# Fitting a minibinder to RimI, edit by edit

A glutamine sits partway along an exposed strand of the ribosomal protein S18 acetylase RimI from Halobacteria, just where a strand and a helix of a 64-residue minibinder come together against it. Around this spot lie a short loop, a patch of aliphatic side chains and a cluster of aromatic rings.

The target sequence: MHVREADRDDAQAIAAVARRSWHAAYGEFLSEEAIDATVDEWYAPKTIRRHVDAAGTFLVAEAEADDAGGDPMHKRVDPESLLGFAHARYDSGVGNVVLRRIYVAPDAWGEGVGTALLGAVAHRFVDDHDRISAVVFAENGVGLSFYERHGFETVGEQTTAFGDGEHDERIVAADLAELASLGATESGRQA

The starting binder: GVEAIEVRVEPDPEEPGVYIVYVTIIKRDDDTGELSVLEGRAKYRDPRALRFYTLMLIFSLLFQ

A model of the two together, with the target as the first chain:
Amino acid sequence: MHVREADRDDAQAIAAVARRSWHAAYGEFLSEEAIDATVDEWYAPKTIRRHVDAAGTFLVAEAEADDAGGDPMHKRVDPESLLGFAHARYDSGVGNVVLRRIYVAPDAWGEGVGTALLGAVAHRFVDDHDRISAVVFAENGVGLSFYERHGFETVGEQTTAFGDGEHDERIVAADLAELASLGATESGRQA
Amino acid sequence: GVEAIEVRVEPDPEEPGVYIVYVTIIKRDDDTGELSVLEGRAKYRDPRALRFYTLMLIFSLLFQ
Repeated sequence: MHVREADRDDAQAIAAVARRSWHAAYGEFLSEEAIDATVDEWYAPKTIRRHVDAAGTFLVAEAEADDAGGDPMHKRVDPESLLGFAHARYDSGVGNVVLRRIYVAPDAWGEGVGTALLGAVAHRFVDDHDRISAVVFAENGVGLSFYERHGFETVGEQTTAFGDGEHDERIVAADLAELASLGATESGRQA
Repeated sequence: GVEAIEVRVEPDPEEPGVYIVYVTIIKRDDDTGELSVLEGRAKYRDPRALRFYTLMLIFSLLFQ
């Protein structure tokens, strides 16, 4: 697995990961229709390209040939195949780094992709900043477990209206120094 | 784009010492011209944290 900066050509692959991840992670509490409508709006390739071009850090995780499994005769690296992505930016009003999104393709869950992305984000910001925060659906048990495993704590709760209803969310935060250290000790979500 | 952001704070009637910040955003779709109203709220205790919770709500509502 290899983590690198996204470029504009990744936009469609990023959108595909987002759609698959949203259905897998949120399908128990959001309707398929609400998920598809939201992904169509928030992860349109045009929107993704704008974020890739903007300030901040936008990372993708790619499979390497030896990471993709044990059958070399049937393996090809699909140039549009990504394992996951993350987007983060420092916000002076908030006073910390905001992890705006992090998603892993469902078929790559449990392989350390999320941890590698998070560690790479932390590494890019740790010299200049102390804290990182994110927003996560309160009903997203997988996401909450991921954040807790990496030393995030709940620092607030909020409720937002979007799609076809109101959704409770938790604001979670961690020290960047701890994340950069944990990424060096543990390579992956499968800790 | 965003045409207005309204922020309102009230004490939580059920929890003494807790406040609720409400954010309402009026947004116009740049392609269709359609207006949207986006709404959210957060609870907090420390008055110094109002800016943090307000901005986290805005980020969540705008998903930017």

Each step makes one edit to the running best and compares the two. All structures and outcomes come from a structure prediction model and its scoring of the interface, and none has been confirmed by experiment.

At the start, the binder's third strand pairs with the target's backbone at Thr159 and Ala161, just beyond that glutamine, Gln158. The binder's helix lies across the target's Val94 and Ile171, and its tail reaches toward the target's Trp42 and Arg100.

## The paired strand and the helix face

Step 1 makes the edit E39Q in the binder's third strand, and the score is essentially unchanged. Glu39 forms a backbone-to-backbone hydrogen bond with the target's Ala161, and glutamine keeps it. That bond does not involve the side chain, which probably explains why the charge matters so little. The starting design remains the running best.

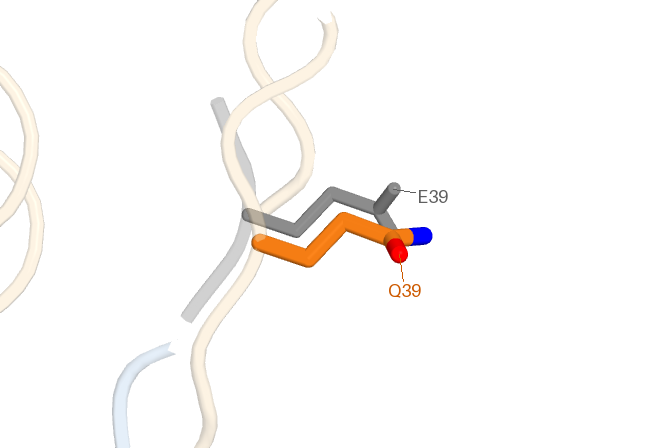
Close-up of E39Q, with the old side chain in gray and the new one in orange; target residues are blue in close-ups, but none is near enough to appear here. These views use one predicted model apiece and draw its polar contacts as dashes; the description keeps to bonds found in a majority of the models.

Step 2, F59N in the helix, is predicted to boost binding. Phe59 rests against the target's Asp91, Val94 and Val98, whereas asparagine forms a hydrogen bond with the target's Arg100. A spot bordered by charged residues may suit a small amide better than a bulky ring.

The binder's tail also shifts: Phe63 moves from the target's Trp42 to Arg100, and Gln64 reaches its Trp22 and Tyr43. Meanwhile, the binder's Phe52 and Ser60 lose contacts with the target's Val155 and Gln158, respectively, so the gain may reflect the whole rearrangement. F59N is carried forward.

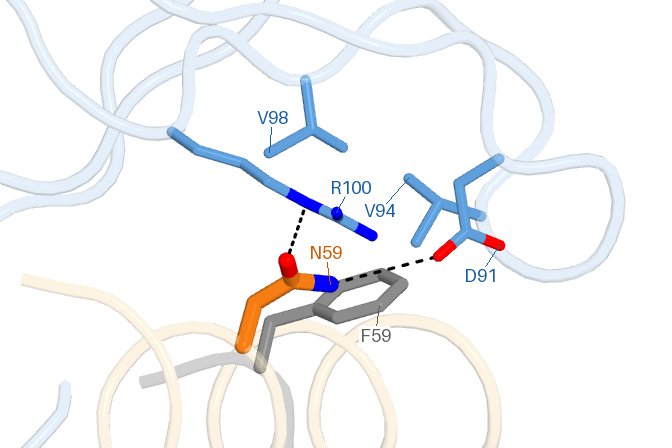
F59N beside the target's Asp91, Val94, Val98 and Arg100.

In step 3, L57S is expected to hurt badly. Leu57 leans on the target's Gln158, and with serine in its place the model cannot position the binder with confidence. The likely reason is that a small polar group cannot replace leucine's packing, either against the glutamine or within the binder itself.

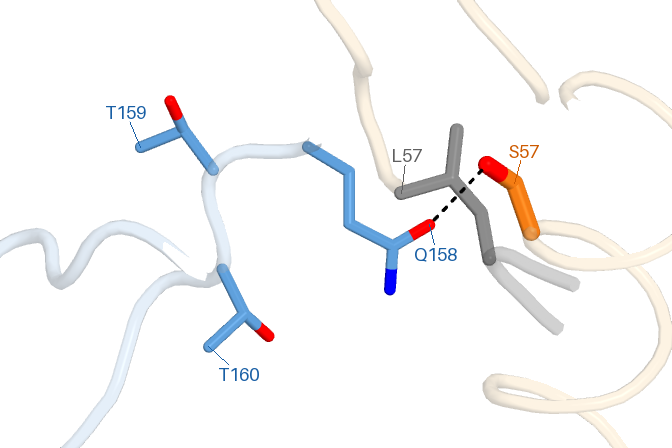
L57S near the target's Gln158, Thr159 and Thr160.

Step 4 tries L57V, which is inferior by the score. Valine still touches the target's Gln158 and adds a hydrogen bond to it through the backbone, while the binder's Ser60 regains its own bond to that residue. These contacts do not explain the drop, though valine's shorter reach and poorer fit to helices might. Leu57 stays.

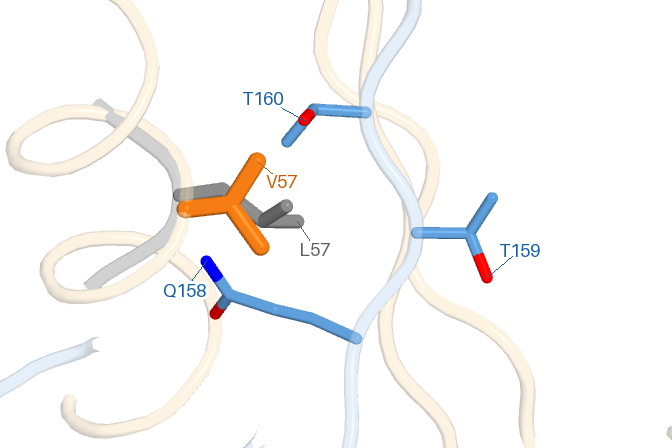
L57V with the target's Gln158, Thr159 and Thr160.

Back on the third strand, step 5 introduces R41Q, which is predicted to diminish binding. Arg41 pairs its backbone with the target's Thr159, lies against that residue and forms a salt bridge with the target's Glu166. Glutamine keeps only the backbone bond. Contacts shift elsewhere too, but the simplest reading is that arginine's length and positive charge are useful here, and the running best retains it.

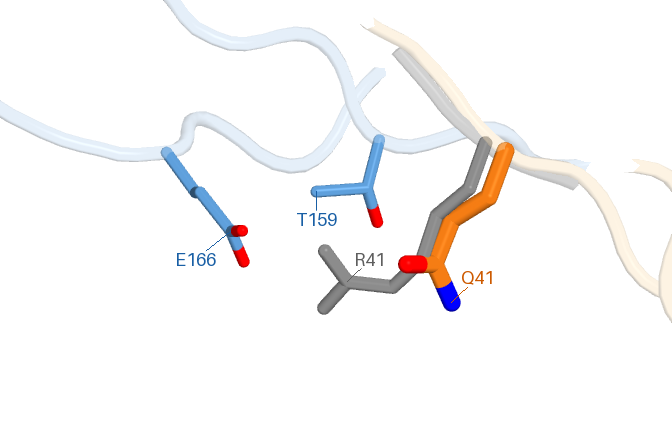
R41Q alongside the target's Thr159 and Glu166.

Step 6, M56V in the helix, comes out about level with the running best. Both side chains sit against the target's Val94 and Ile171, so a smaller nonpolar residue seems able to cover this patch. Some polar contacts change, including the loss of the bond from the binder's Asn59 to the target's Arg100, with no clear net effect. Met56 is kept.

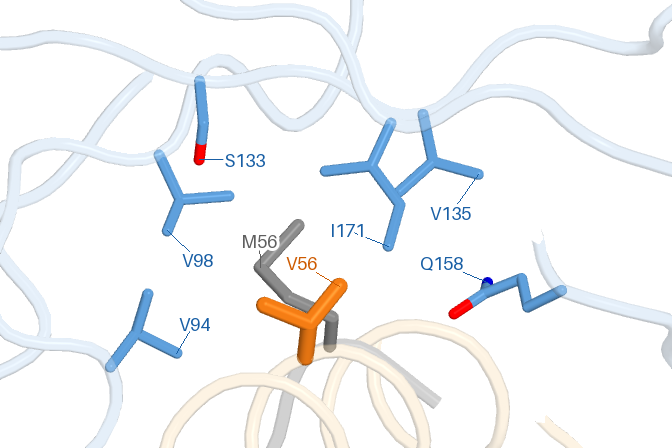
M56V among the target's Val94, Val98, Ser133, Val135, Gln158 and Ile171.

## The binder's sheet and the neighboring helix

Step 7 places K27M in the second strand and is expected to make little difference. Lys27 forms a salt bridge with the target's Glu41, while methionine finds no lasting partner. The binder's Leu38, however, picks up a contact with the target's Trp42. Either the bridge is worth little, as is common for exposed charges, or the new contact offsets its loss. The edit is not adopted.

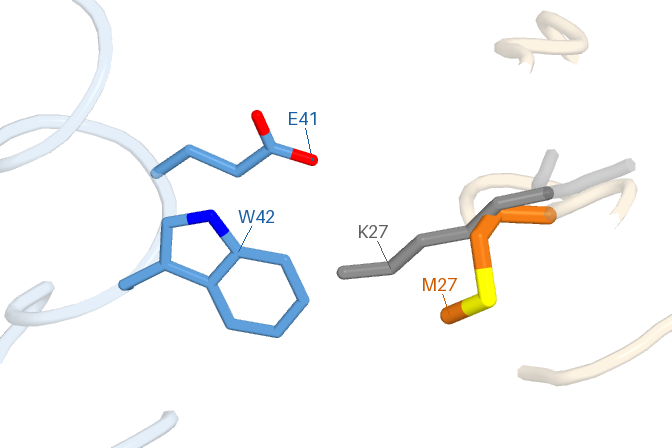
K27M near the target's Glu41 and Trp42.

With G40H in step 8, the design is far inferior by the score. Gly40 only grazes the target's Thr159 and Thr160, but it lies between the binder residues that pair with the target's backbone. The histidine variant yields no reliable model of the complex. A ring at this position plausibly crowds the paired strands or disturbs the binder's fold.

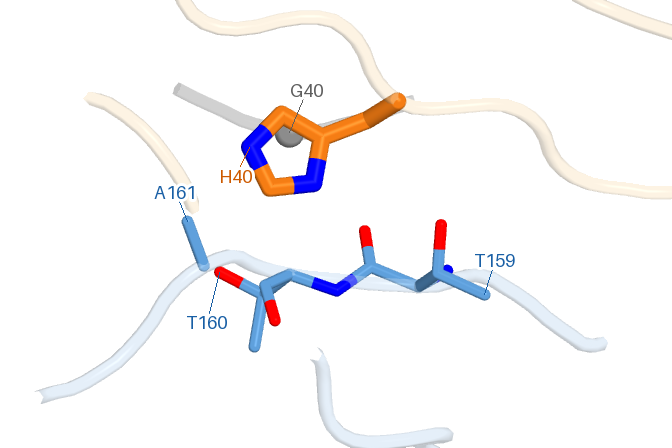
G40H opposite the target's Thr159, Thr160 and Ala161.

Step 9, L57P, is predicted to diminish binding sharply. Where leucine rests on the target's Gln158, proline leaves no trustworthy arrangement to inspect. Proline lacks the backbone NH that a helix uses for hydrogen bonding, so it may distort the helix as well as remove leucine's packing. The running best still carries F59N alone.

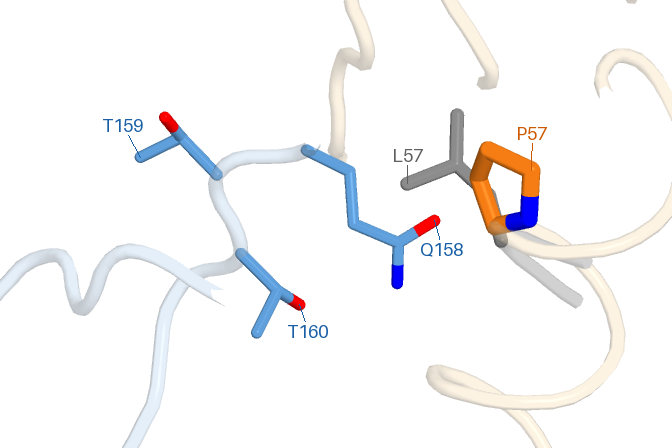
L57P beside the target's Gln158, Thr159 and Thr160.

## The tail and the strand beside it

Step 10 changes the binder's C-terminal residue with Q64R, and it is expected to help. Gln64 touches the target's Trp22 and Trp42, and its backbone bonds to the target's Tyr43 and Tyr103. Arginine keeps all of these except the Tyr103 bond. It also reaches the target's Phe137 and Phe162, forms a hydrogen bond with Thr160 and makes a salt bridge with Glu169.

Arginine's flat, positively charged end sits well against aromatic rings and pairs readily with a carboxylate. This pocket offers both, which probably accounts for the gain. Q64R joins F59N in the running best.

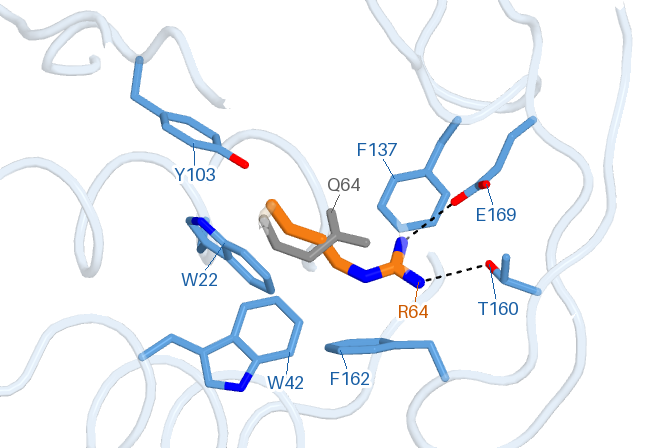
Q64R among the target's Trp22, Trp42, Tyr103, Phe137, Thr160, Phe162 and Glu169.

In step 11, G40K is expected to hurt severely. Glycine's light touch on the target's Thr159 and Thr160 gives way to a complex that the model cannot settle. Lysine is much more flexible than histidine, so the trouble at this position seems to go beyond the rigidity of a ring.

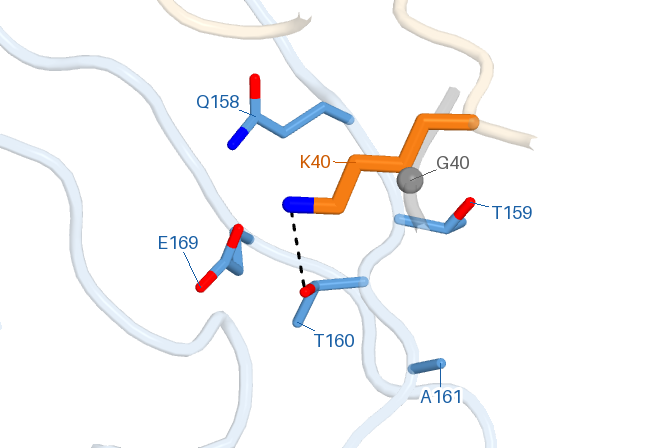
G40K with the target's Gln158 through Ala161 and Glu169.

Step 12 makes the tail edit F63Y, and predicted binding holds about steady. Phe63 nestles against the target's His51, His87 and Arg100, and tyrosine keeps His51 and Arg100 while losing His87. The shared ring appears to do the work, with no evident benefit from the hydroxyl. Phe63 remains.

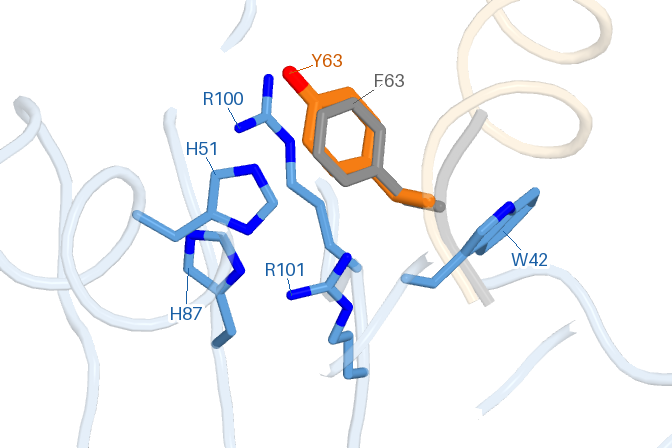
F63Y surrounded by the target's Trp42, His51, His87, Arg100 and Arg101.

Step 13 tests G40S, which is also far inferior by the score. Serine adds very little bulk beside the target's Thr159 and Thr160, yet the binder again has no dependable placement. Together with histidine and lysine, this suggests that the position has no room for a side chain, or needs a backbone shape that glycine adopts most easily. Gly40 stays.

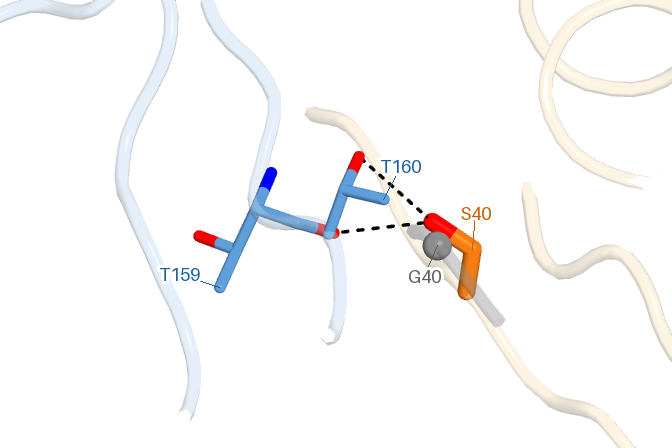
G40S next to the target's Thr159 and Thr160.

## The helix flanks and the strand edge

Step 14 repeats L57V, now with Arg64 present, and it is again predicted to diminish binding. Valine keeps the contact with the target's Gln158, but the binder's Arg51 loses its hydrogen bond to the backbone of the target's Gly93. A drop in both backgrounds suggests that merely touching Gln158 is not enough, and that leucine's shape or helix preference matters.

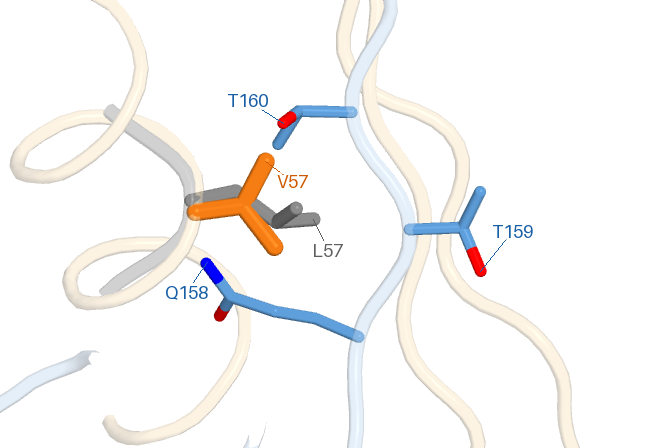
L57V shown against the target's Gln158, Thr159 and Thr160.

Step 15 brings L55S to the helix, and the result is superior by the score. Like leucine, serine lies against Gly93 and Val94 in the target's loop. Nearby, the binder's Arg51 moves its hydrogen bond from the backbone of Gly93 to that of Ser92. A smaller side chain may let helix and loop settle together more comfortably, although so modest a change in contacts leaves the cause uncertain. L55S is carried forward.

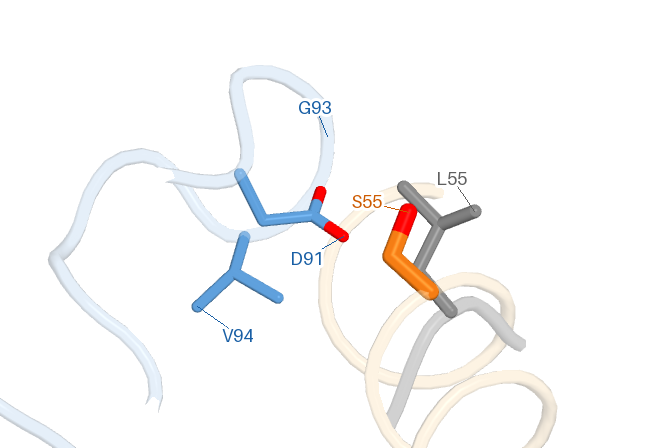
L55S by the target's Asp91, Gly93 and Val94.

Step 16, E39L, is neutral by the score. Leucine preserves the backbone bond with the target's Ala161, as glutamine does, while the binder's Arg51 loses its bond to the target's Ser92. Acidic, amide and nonpolar side chains thus fare alike here, which fits a role played mainly by the backbone. Glu39 is retained.

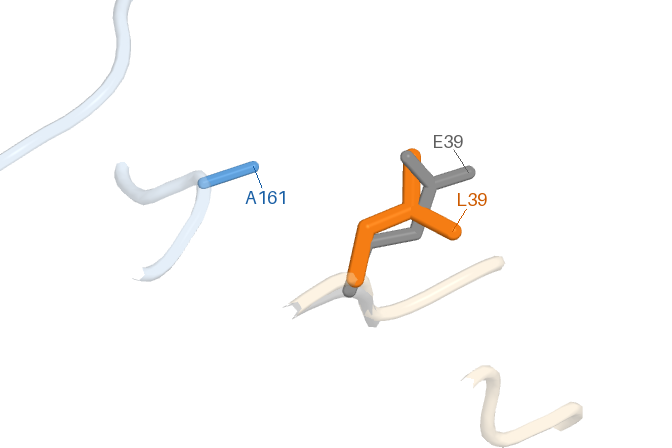
E39L beside the target's Ala161.

## What RimI wants from a binder

The best design overall combines F59N, Q64R and L55S. It is far superior to the start by the score, and its interface is predicted with confidence.

Its sequence: GVEAIEVRVEPDPEEPGVYIVYVTIIKRDDDTGELSVLEGRAKYRDPRALRFYTSMLINSLLFR

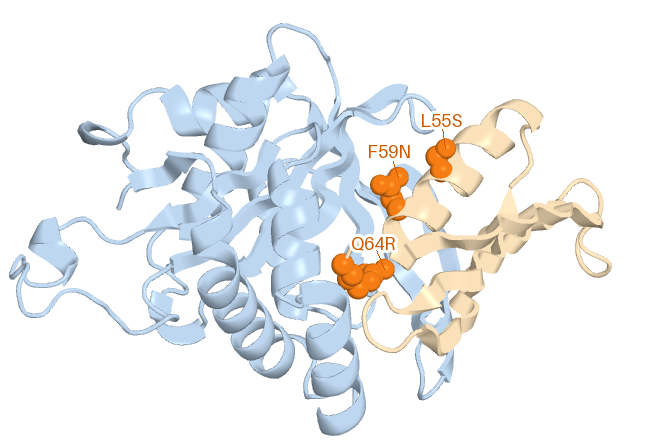
The whole final complex, with the target in pale blue, the binder in pale orange and the side chains that differ from the start as orange spheres.

The predictions favor a binder strand paired closely with the target's Thr159 and Ala161. On that strand, position 39 tolerates varied side chains, position 40 calls for glycine, and position 41 prefers an arginine that can reach the target's Glu166. The salt bridge from the binder's Lys27 on the second strand appears dispensable.

Along the helix, they favor leucine at 57 against the target's Gln158, and accept either methionine or valine at 56 over the target's Val94 and Ile171. The binder's Phe52, Tyr53, Ser60 and Leu61 also line the modelled interface, though no step tests them. Near the target's loop, smaller polar residues outscore the large nonpolar ones they replace: serine at 55, and asparagine at 59, which bonds to the target's Asp91 and Arg100 in the final model.

In the tail, either phenylalanine or tyrosine serves at 63, while position 64 favors an arginine set among the target's Trp22, Trp42 and Phe137 and paired with its Glu169. The edits to avoid, by these predictions, are adding a side chain at 40, swapping Leu57 for serine, proline or valine, and trading Arg41 for glutamine.